# Side-chain replacements in a minibinder against SdhE

The target is the FAD assembly factor SdhE from Alphaproteobacteria.

Target sequence: MTDDLTVMRKKLLFRAEHRGFKEADIVIGGFVRSRLEVLDREGLDALELLLSAPDQELYAWIMEREAVPAERDASLIADIRRFVAAGGAKQL

Starting binder sequence: SEAERRRERIREFRRTNPAGREAFYRRIDEAFERALAANPNGVTLEIVGFRPPGPDGAPLEVEFRPRLPQ

This is the structural model for those sequences.
């Protein structure tokens, strides 16, 4: 039936796709949409925490314009960077 | 389109209201809880209305419509 992970995935996707600027919607929303079904609870918890970051900072980390702060999840941000590098946000 | 203009209003709210992120997330959580209670087999949501907090003290309003997978 409906479980915690299914609900959490829907909530997180909605948050990921409704950011403060269009480029963040596309990159962050696209990444989350591509990874929801493979993330377990631990991965979803990490994603939830990352999505609480201010959009400008998060986007700058993803686009490698700013270093990832030590207190942030560098592994998850590296995953998003790989998604962008693979053309996941657009065949740019 | 109307949906695109609504999305842009949400973006502006997110940019201009530091507390708005948490309030927006709370509305989403509440909507999913209600929608799941009404449709436990699964549901997604669509935003069909958005009004930021008003200068007269009116609270943030977000209107959701449950959707089944298409």
């Amino acid at each position: 039936m409906t479980d915690d992970l299914t609900v959490m995935r829907k909530k997180l996707l909605f948050r990921a796709e409704h950011r403060g600027f269009k480029e963040a919607d596309i990159v962050i929303g696209g990444f989350v949409r591509s990874r929801l079904e493979v993330l377990d609870r631990e991965g979803l918890d990490a994603l939830e925490l990352l999505l609480s970051a201010p959009d400008q900072e998060l986007y700058a980390w993803i686009m490698e314009r700013e270093a990832v702060p030590a207190e942030r999840d560098a592994s998850l941000i590296a995953d998003i960077r790989r998604f962008v590098a693979a053309g996941g946000a657009k065949q740019l | 389109s109307e949906a695109e203009r609504r999305r842009e209003r949400i973006r502006e709210f997110r940019r201009t209201n530091p507390a708005g992120r948490e309030a927006f997330y709370r509305r989403i959580d509440e909507a999913f809880e209600r929608a799941l209670a009404a449709n436990p087999n699964g549901v997604t949501l669509e935003i069909v209305g958005f009004r930021p907090p008003g200068p007269d003290g009116a609270p943030l309003e977000v209107e959701f419509r449950p959707r089944l997978p298409q």

All structures and binding effects described here are predicted by computation, and none has been measured in a laboratory.

## 1. R to N at position 7

Per the model, replacing R with N at position 7 probably lowers affinity sharply relative to the starting binder, which serves as the first template. In the binder's first helix, R7 rests against target H18 and forms a salt bridge with target D25. With N7, the binder cannot be placed reliably on the target. Asparagine is short and neutral, so it plausibly lacks both the reach and the charge for these contacts.

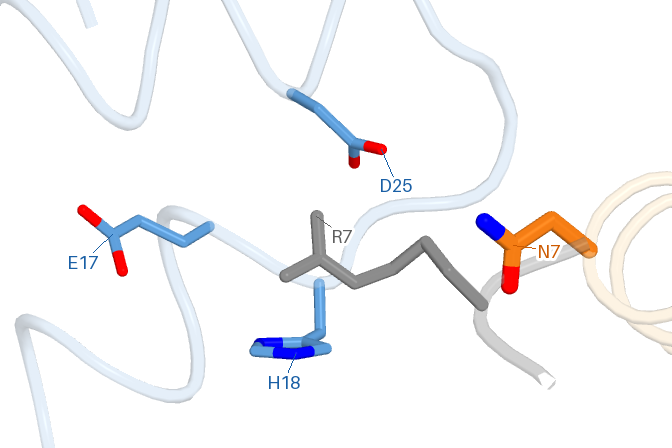
R to N at binder position 7, with the old side chain in gray, the new one in orange and target E17, H18 and D25 in blue. Throughout, dashed lines are the polar contacts of just the one model drawn; the text follows the consensus of the predictions, so the two can differ.

## 2. I to A at position 47

The design with I to A at position 47 is predicted to underperform the template. I47, on the binder's first strand, lies against the aromatic ring of target F14. The alanine design has no dependable bound structure, but a likely explanation is that a methyl group covers too little of this hydrophobic surface.

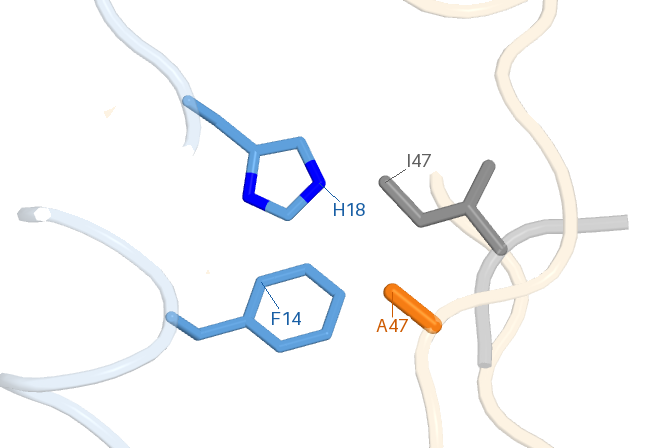
I to A at position 47, with the variant laid onto the template's pose beside target F14 and H18.

## 3. L to W at position 45

With L to W at position 45, the modelled complex seems more loosely bound. Binder L45, on the same strand, only grazes target F14. A larger side chain could in principle close that gap, yet tryptophan leaves the binding arrangement uncertain. Its rigid indole may be too bulky for the space available.

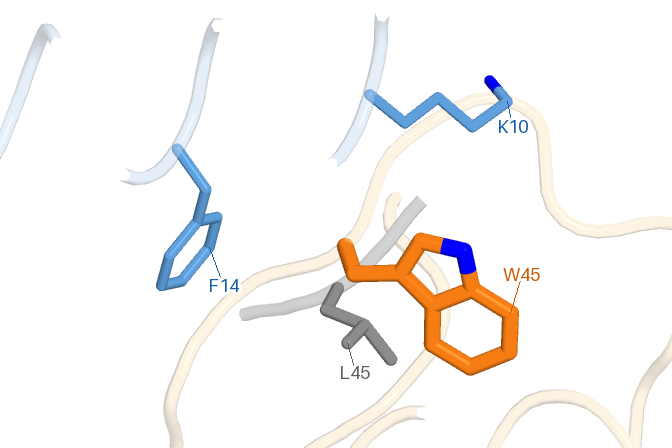
L to W at position 45, with the variant superimposed on the template's pose near target K10 and F14.

## 4. V to Y at position 43

According to the model, V to Y at position 43 probably lowers affinity for the target. V43, in the binder's first strand, hydrogen-bonds to target K10 through its backbone. Tyrosine offers the same backbone atoms, but this design finds no well-defined position on the target. The large ring may disturb the local geometry that the bond requires. The starting binder remains the template.

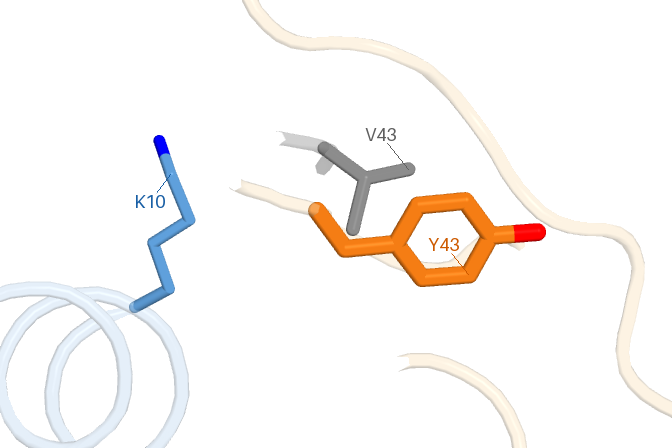
V to Y at position 43, shown with target K10.

## 5. G to V at position 42

The design with G to V at position 42 is expected to outbind the template. G42, in a binder loop, makes only glancing contact with target T2. V42 takes over from binder V43 the backbone hydrogen bond to target K10, and binder L45 settles against target F14. Valine permits fewer backbone conformations than glycine, so it may steady the loop in a useful shape. This design becomes the template.

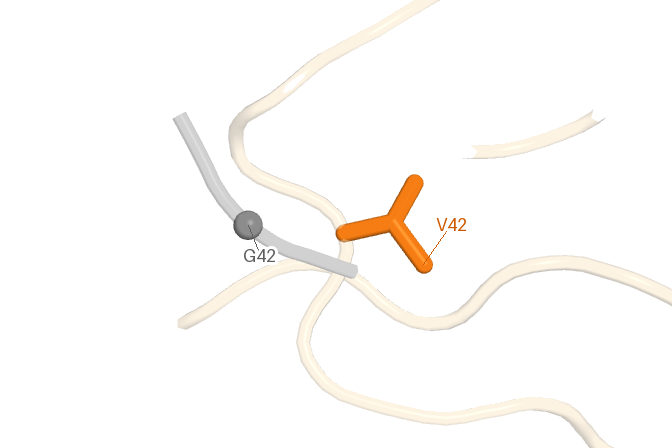
G to V at position 42, with the old binder laid onto the new pose and no target residue near enough to draw.

## 6. E to D at position 33

With E to D at position 33, the predicted complex seems much more tightly bound. E33, in the binder's second helix, scarcely meets target K11, whereas D33 forms a salt bridge with it. Binder R14 also gains contact with target G20, and binder R21 with target P54. Since the charge is unchanged, the benefit presumably comes from geometry, with the shorter side chain holding its carboxylate where the lysine can meet it. The replacement is carried forward.

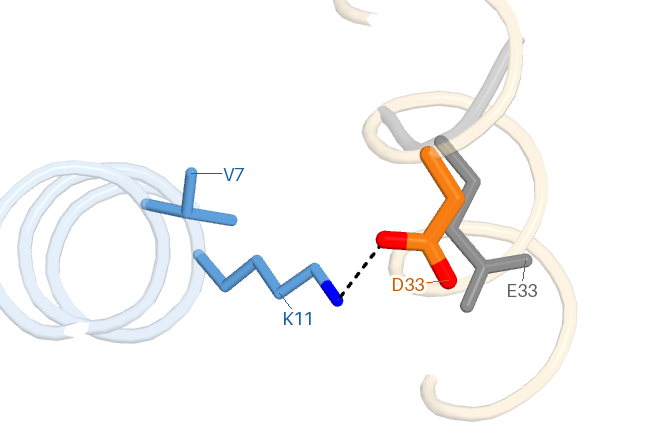
E to D at position 33, shown with target V7 and K11.

## 7. R to Y at position 7

The model indicates that R to Y at position 7 probably reduces affinity. In the current template, binder R7 touches target H18, hydrogen-bonds to the backbone of target E17 and pairs with target D25. Y7 keeps only the H18 contact, and binder R14 and R15 draw away from target G20. An aromatic ring apparently reproduces the packing of arginine without its polar interactions, and R7 stays.

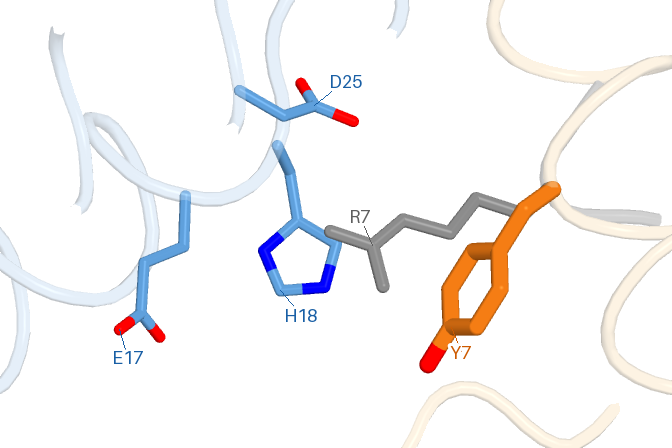
R to Y at position 7, beside target E17, H18 and D25.

## 8. L to F at position 36

The design with L to F at position 36 is computed to fall short of the template. L36, in the binder's second helix, leans on target V7, while F36 spreads across target T6, V7 and K10. Elsewhere, however, binder R14 and R15 lose contact with target G20. The larger ring may improve the local fit at the expense of how the whole binder sits.

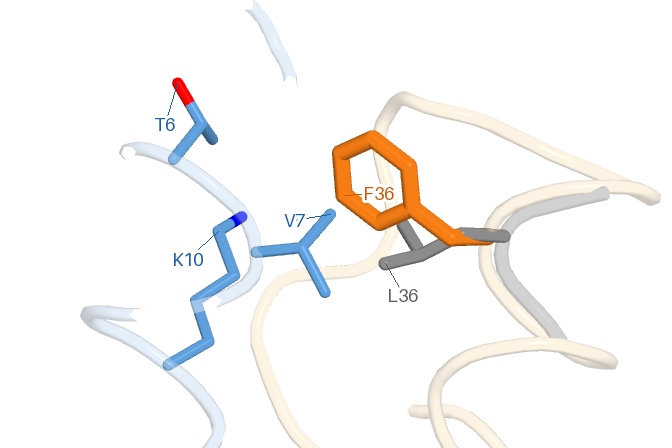
L to F at position 36, shown with target T6, V7 and K10.

## 9. I to T at position 28

With I to T at position 28, the computed complex seems far more tightly bound. Both side chains lie against target F14 from the binder's second helix, so the local contact does not explain the gain.

The differences appear farther away. Binder R14 now rests against target H18 and hydrogen-bonds to the backbone of target R19, and its charge is no longer close to that of R19. On the other hand, binder R21 approaches that same positive charge, and binder R7 loses its bonds to target E17 and D25. A better seating of R14 may outweigh these costs. The template now carries V42, D33 and T28.

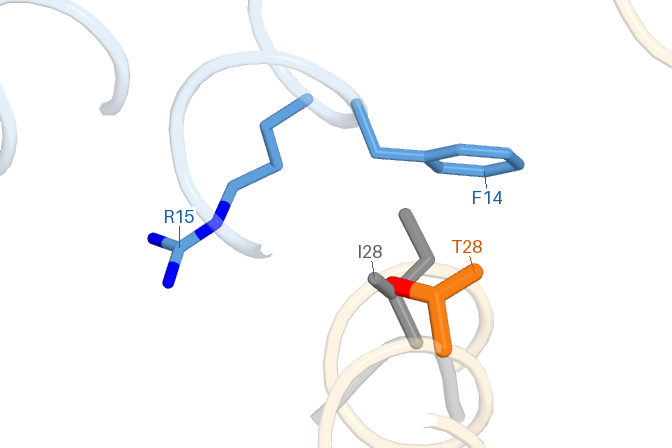
I to T at position 28, beside target F14 and R15.

## 10. R to Y at position 21

Per the model, R to Y at position 21 probably causes a large drop in affinity. Although close to the like charge of target R19, R21 in the binder's second helix hydrogen-bonds to the backbone of target S52 and A53 and forms a salt bridge with target D55. Y21 bonds to the backbone of target H18 instead. Binder R14 picks up D55 but gives up its bonds to the backbone of target H18 and R19. Tyrosine thus appears both to remove an anchor and to unsettle a neighbour.

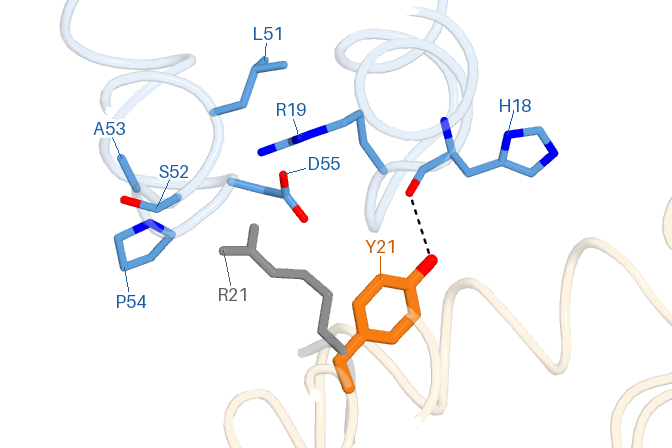
R to Y at position 21, among target H18, R19 and L51 through D55.

## 11. R to S at position 11

The design with R to S at position 11 is predicted to underperform the template by a wide margin. R11 extends from the binder's first helix along target G20, F21 and K22 and forms a salt bridge with target D25. Serine reaches only G20. Binder R7 regains its bonds to target E17 and D25, but these evidently cannot make up for a long side chain lying across this surface.

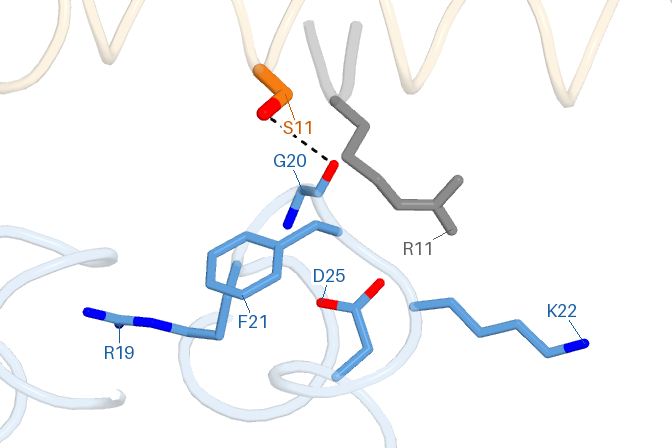
R to S at position 11, shown with target R19, G20, F21, K22 and D25.

## 12. V to A at position 43

With V to A at position 43, the modelled complex seems about as tightly bound as before. Either side chain merely brushes target K10, whose hydrogen bond in this template goes to the backbone of binder V42. Trimming the valine therefore removes little from the interface, and the template keeps V43.

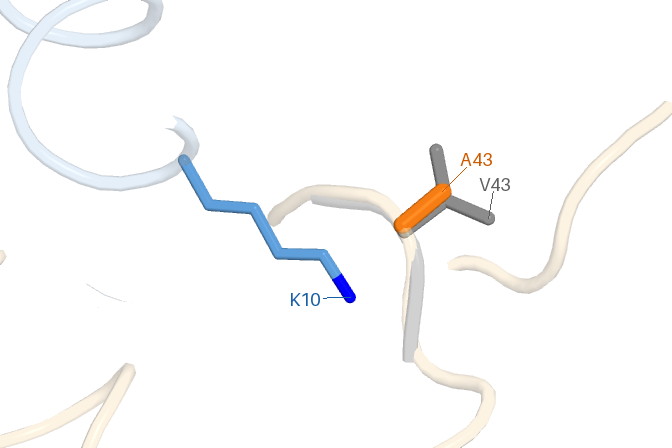
V to A at position 43, beside target K10.

## 13. I to V at position 47

In the model, I to V at position 47 probably leaves affinity about the same. Valine is shorter by one carbon, and the binder's contact with target F14 becomes marginal at this position. Set beside the alanine result in the starting binder, this suggests that a branched hydrophobic residue suffices where a methyl group does not. I47 is retained.

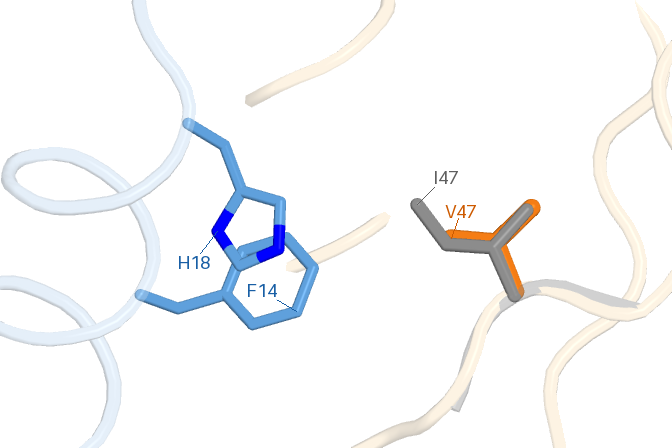
I to V at position 47, shown with target F14 and H18.

## 14. D to H at position 29

The design with D to H at position 29 is expected to bind far more weakly than the template. D29, in the binder's second helix, touches target K11 and forms a salt bridge with target R15. H29 lies against target F14 and R15 without that charge pairing, and the whole binder shifts. New contacts form around target K10 and K11, but binder R11 loses its hold on target G20, F21 and D25. The aspartate probably helps keep the entire interface in register.

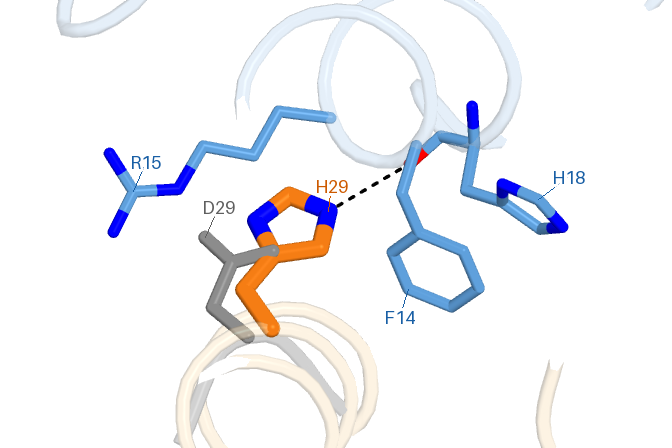
D to H at position 29, with the old binder laid onto the new pose near target F14, R15 and H18.

## 15. V to H at position 43

With V to H at position 43, the predicted complex seems just as tightly bound, and the template is unchanged. Histidine, like valine, only skims target K10. Tyrosine was unfavorable here in the starting binder, perhaps because it is larger, or because position 43 then supplied the backbone bond to K10.

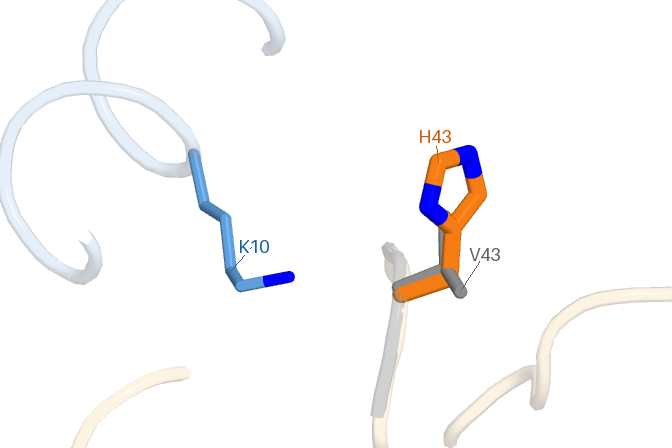
V to H at position 43, shown with target K10.

## 16. F to L at position 32

The model suggests that F to L at position 32 probably has little effect on affinity. F32, in the binder's second helix, spans target K10, K11 and F14, while L32 meets only K11. New hydrogen bonds, from binder R21 to the backbone of target L51 and from binder Y25 to that of target R15, may offset the lost packing. F32 stays in the template.

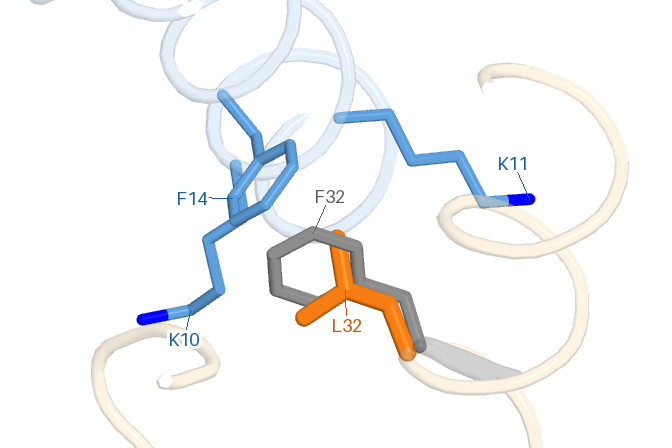
F to L at position 32, beside target K10, K11 and F14.

## 17. R to A at position 21

The design with R to A at position 21 is predicted to bind less well than the template. Alanine makes no lasting contact with the target, so the bonds to target S52, A53 and D55 disappear. The penalty is smaller than with tyrosine, which suggests that losing the arginine is costly in itself and that a misplaced ring adds to the cost.

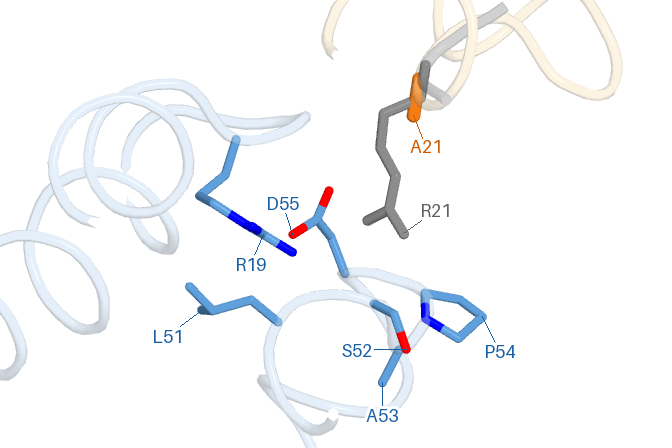
R to A at position 21, among target R19 and L51 through D55.

## 18. R to E at position 11

With R to E at position 11, the computed complex seems much more loosely bound. Like serine, glutamate keeps contact with target G20 but loses target F21, K22 and D25. Its negative charge may also be unwelcome near D25. Neutral serine likewise carries a large penalty, however, so the loss of arginine's packing and salt bridge is the simpler explanation.

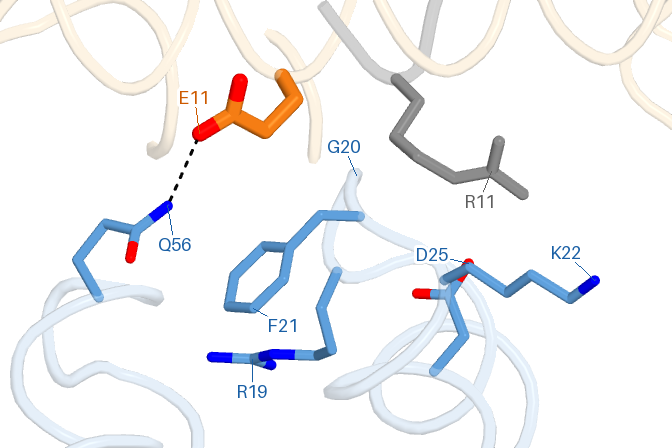
R to E at position 11, shown with target R19 through K22, D25 and Q56.

## 19. N to D at position 39

Per the model, N to D at position 39 probably does not alter affinity appreciably. Neither residue engages the target steadily from this binder loop, so the added charge presumably has no partner to attract or repel. The template keeps N39.

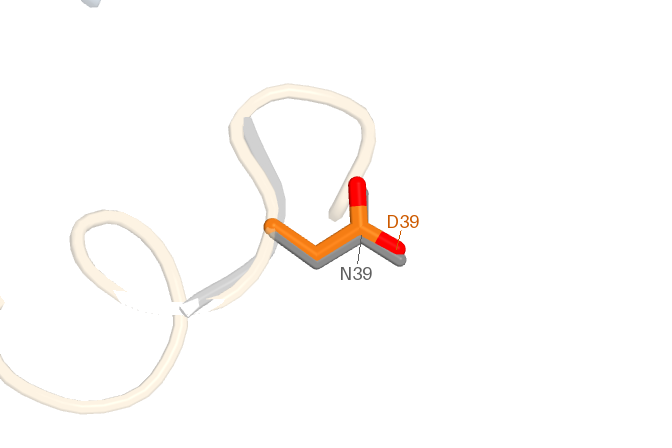
N to D at position 39, with no target residue close enough to draw.

## What the target wants from a binder

The best design combines G to V at position 42, E to D at position 33 and I to T at position 28. It is predicted to bind far better than the starting binder, and its interface is modelled with confidence.

Final binder sequence: SEAERRRERIREFRRTNPAGREAFYRRTDEAFDRALAANPNVVTLEIVGFRPPGPDGAPLEVEFRPRLPQ

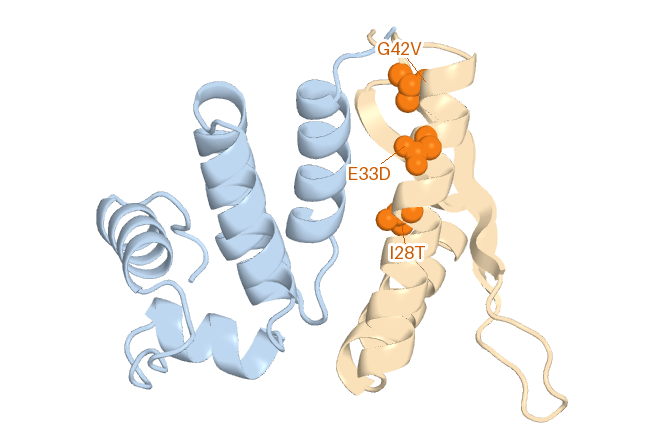
The final complex, with the target in pale blue, the binder in pale orange and the side chains that differ from the start as orange spheres.

The predictions favor arginines facing the target's loops and nearby acidic residues. Binder R11 lies along target G20 to K22 and pairs with D25, while binder R21 bonds to the backbone of target S52 and A53 and pairs with D55. Binder R14 holds the backbone of target H18 and R19, though no replacement tests its importance. Arginine is also preferred at binder position 7 in the earlier templates, although its salt bridge is absent from the best design.

Opposite the target's basic helix, the predictions favor short acidic side chains, with binder D29 pairing with target R15 and binder D33 with target K11. Target F14 is covered by binder F24, T28, F32 and I47. Threonine is strongly preferred to isoleucine at 28, while leucine at 32 and valine at 47 are tolerated. Valine is favored over glycine at binder position 42, where the backbone meets target K10.

The changes to avoid, by these predictions, are removing the binder's arginines at 11 and 21, giving up the acid at 29, cutting position 47 down to alanine, and adding aromatic bulk at 36 or 45. There is more freedom at the edge of the interface: position 39 accepts aspartate, and position 43, though unfavorable as tyrosine in the starting binder, accepts alanine or histidine in the final template.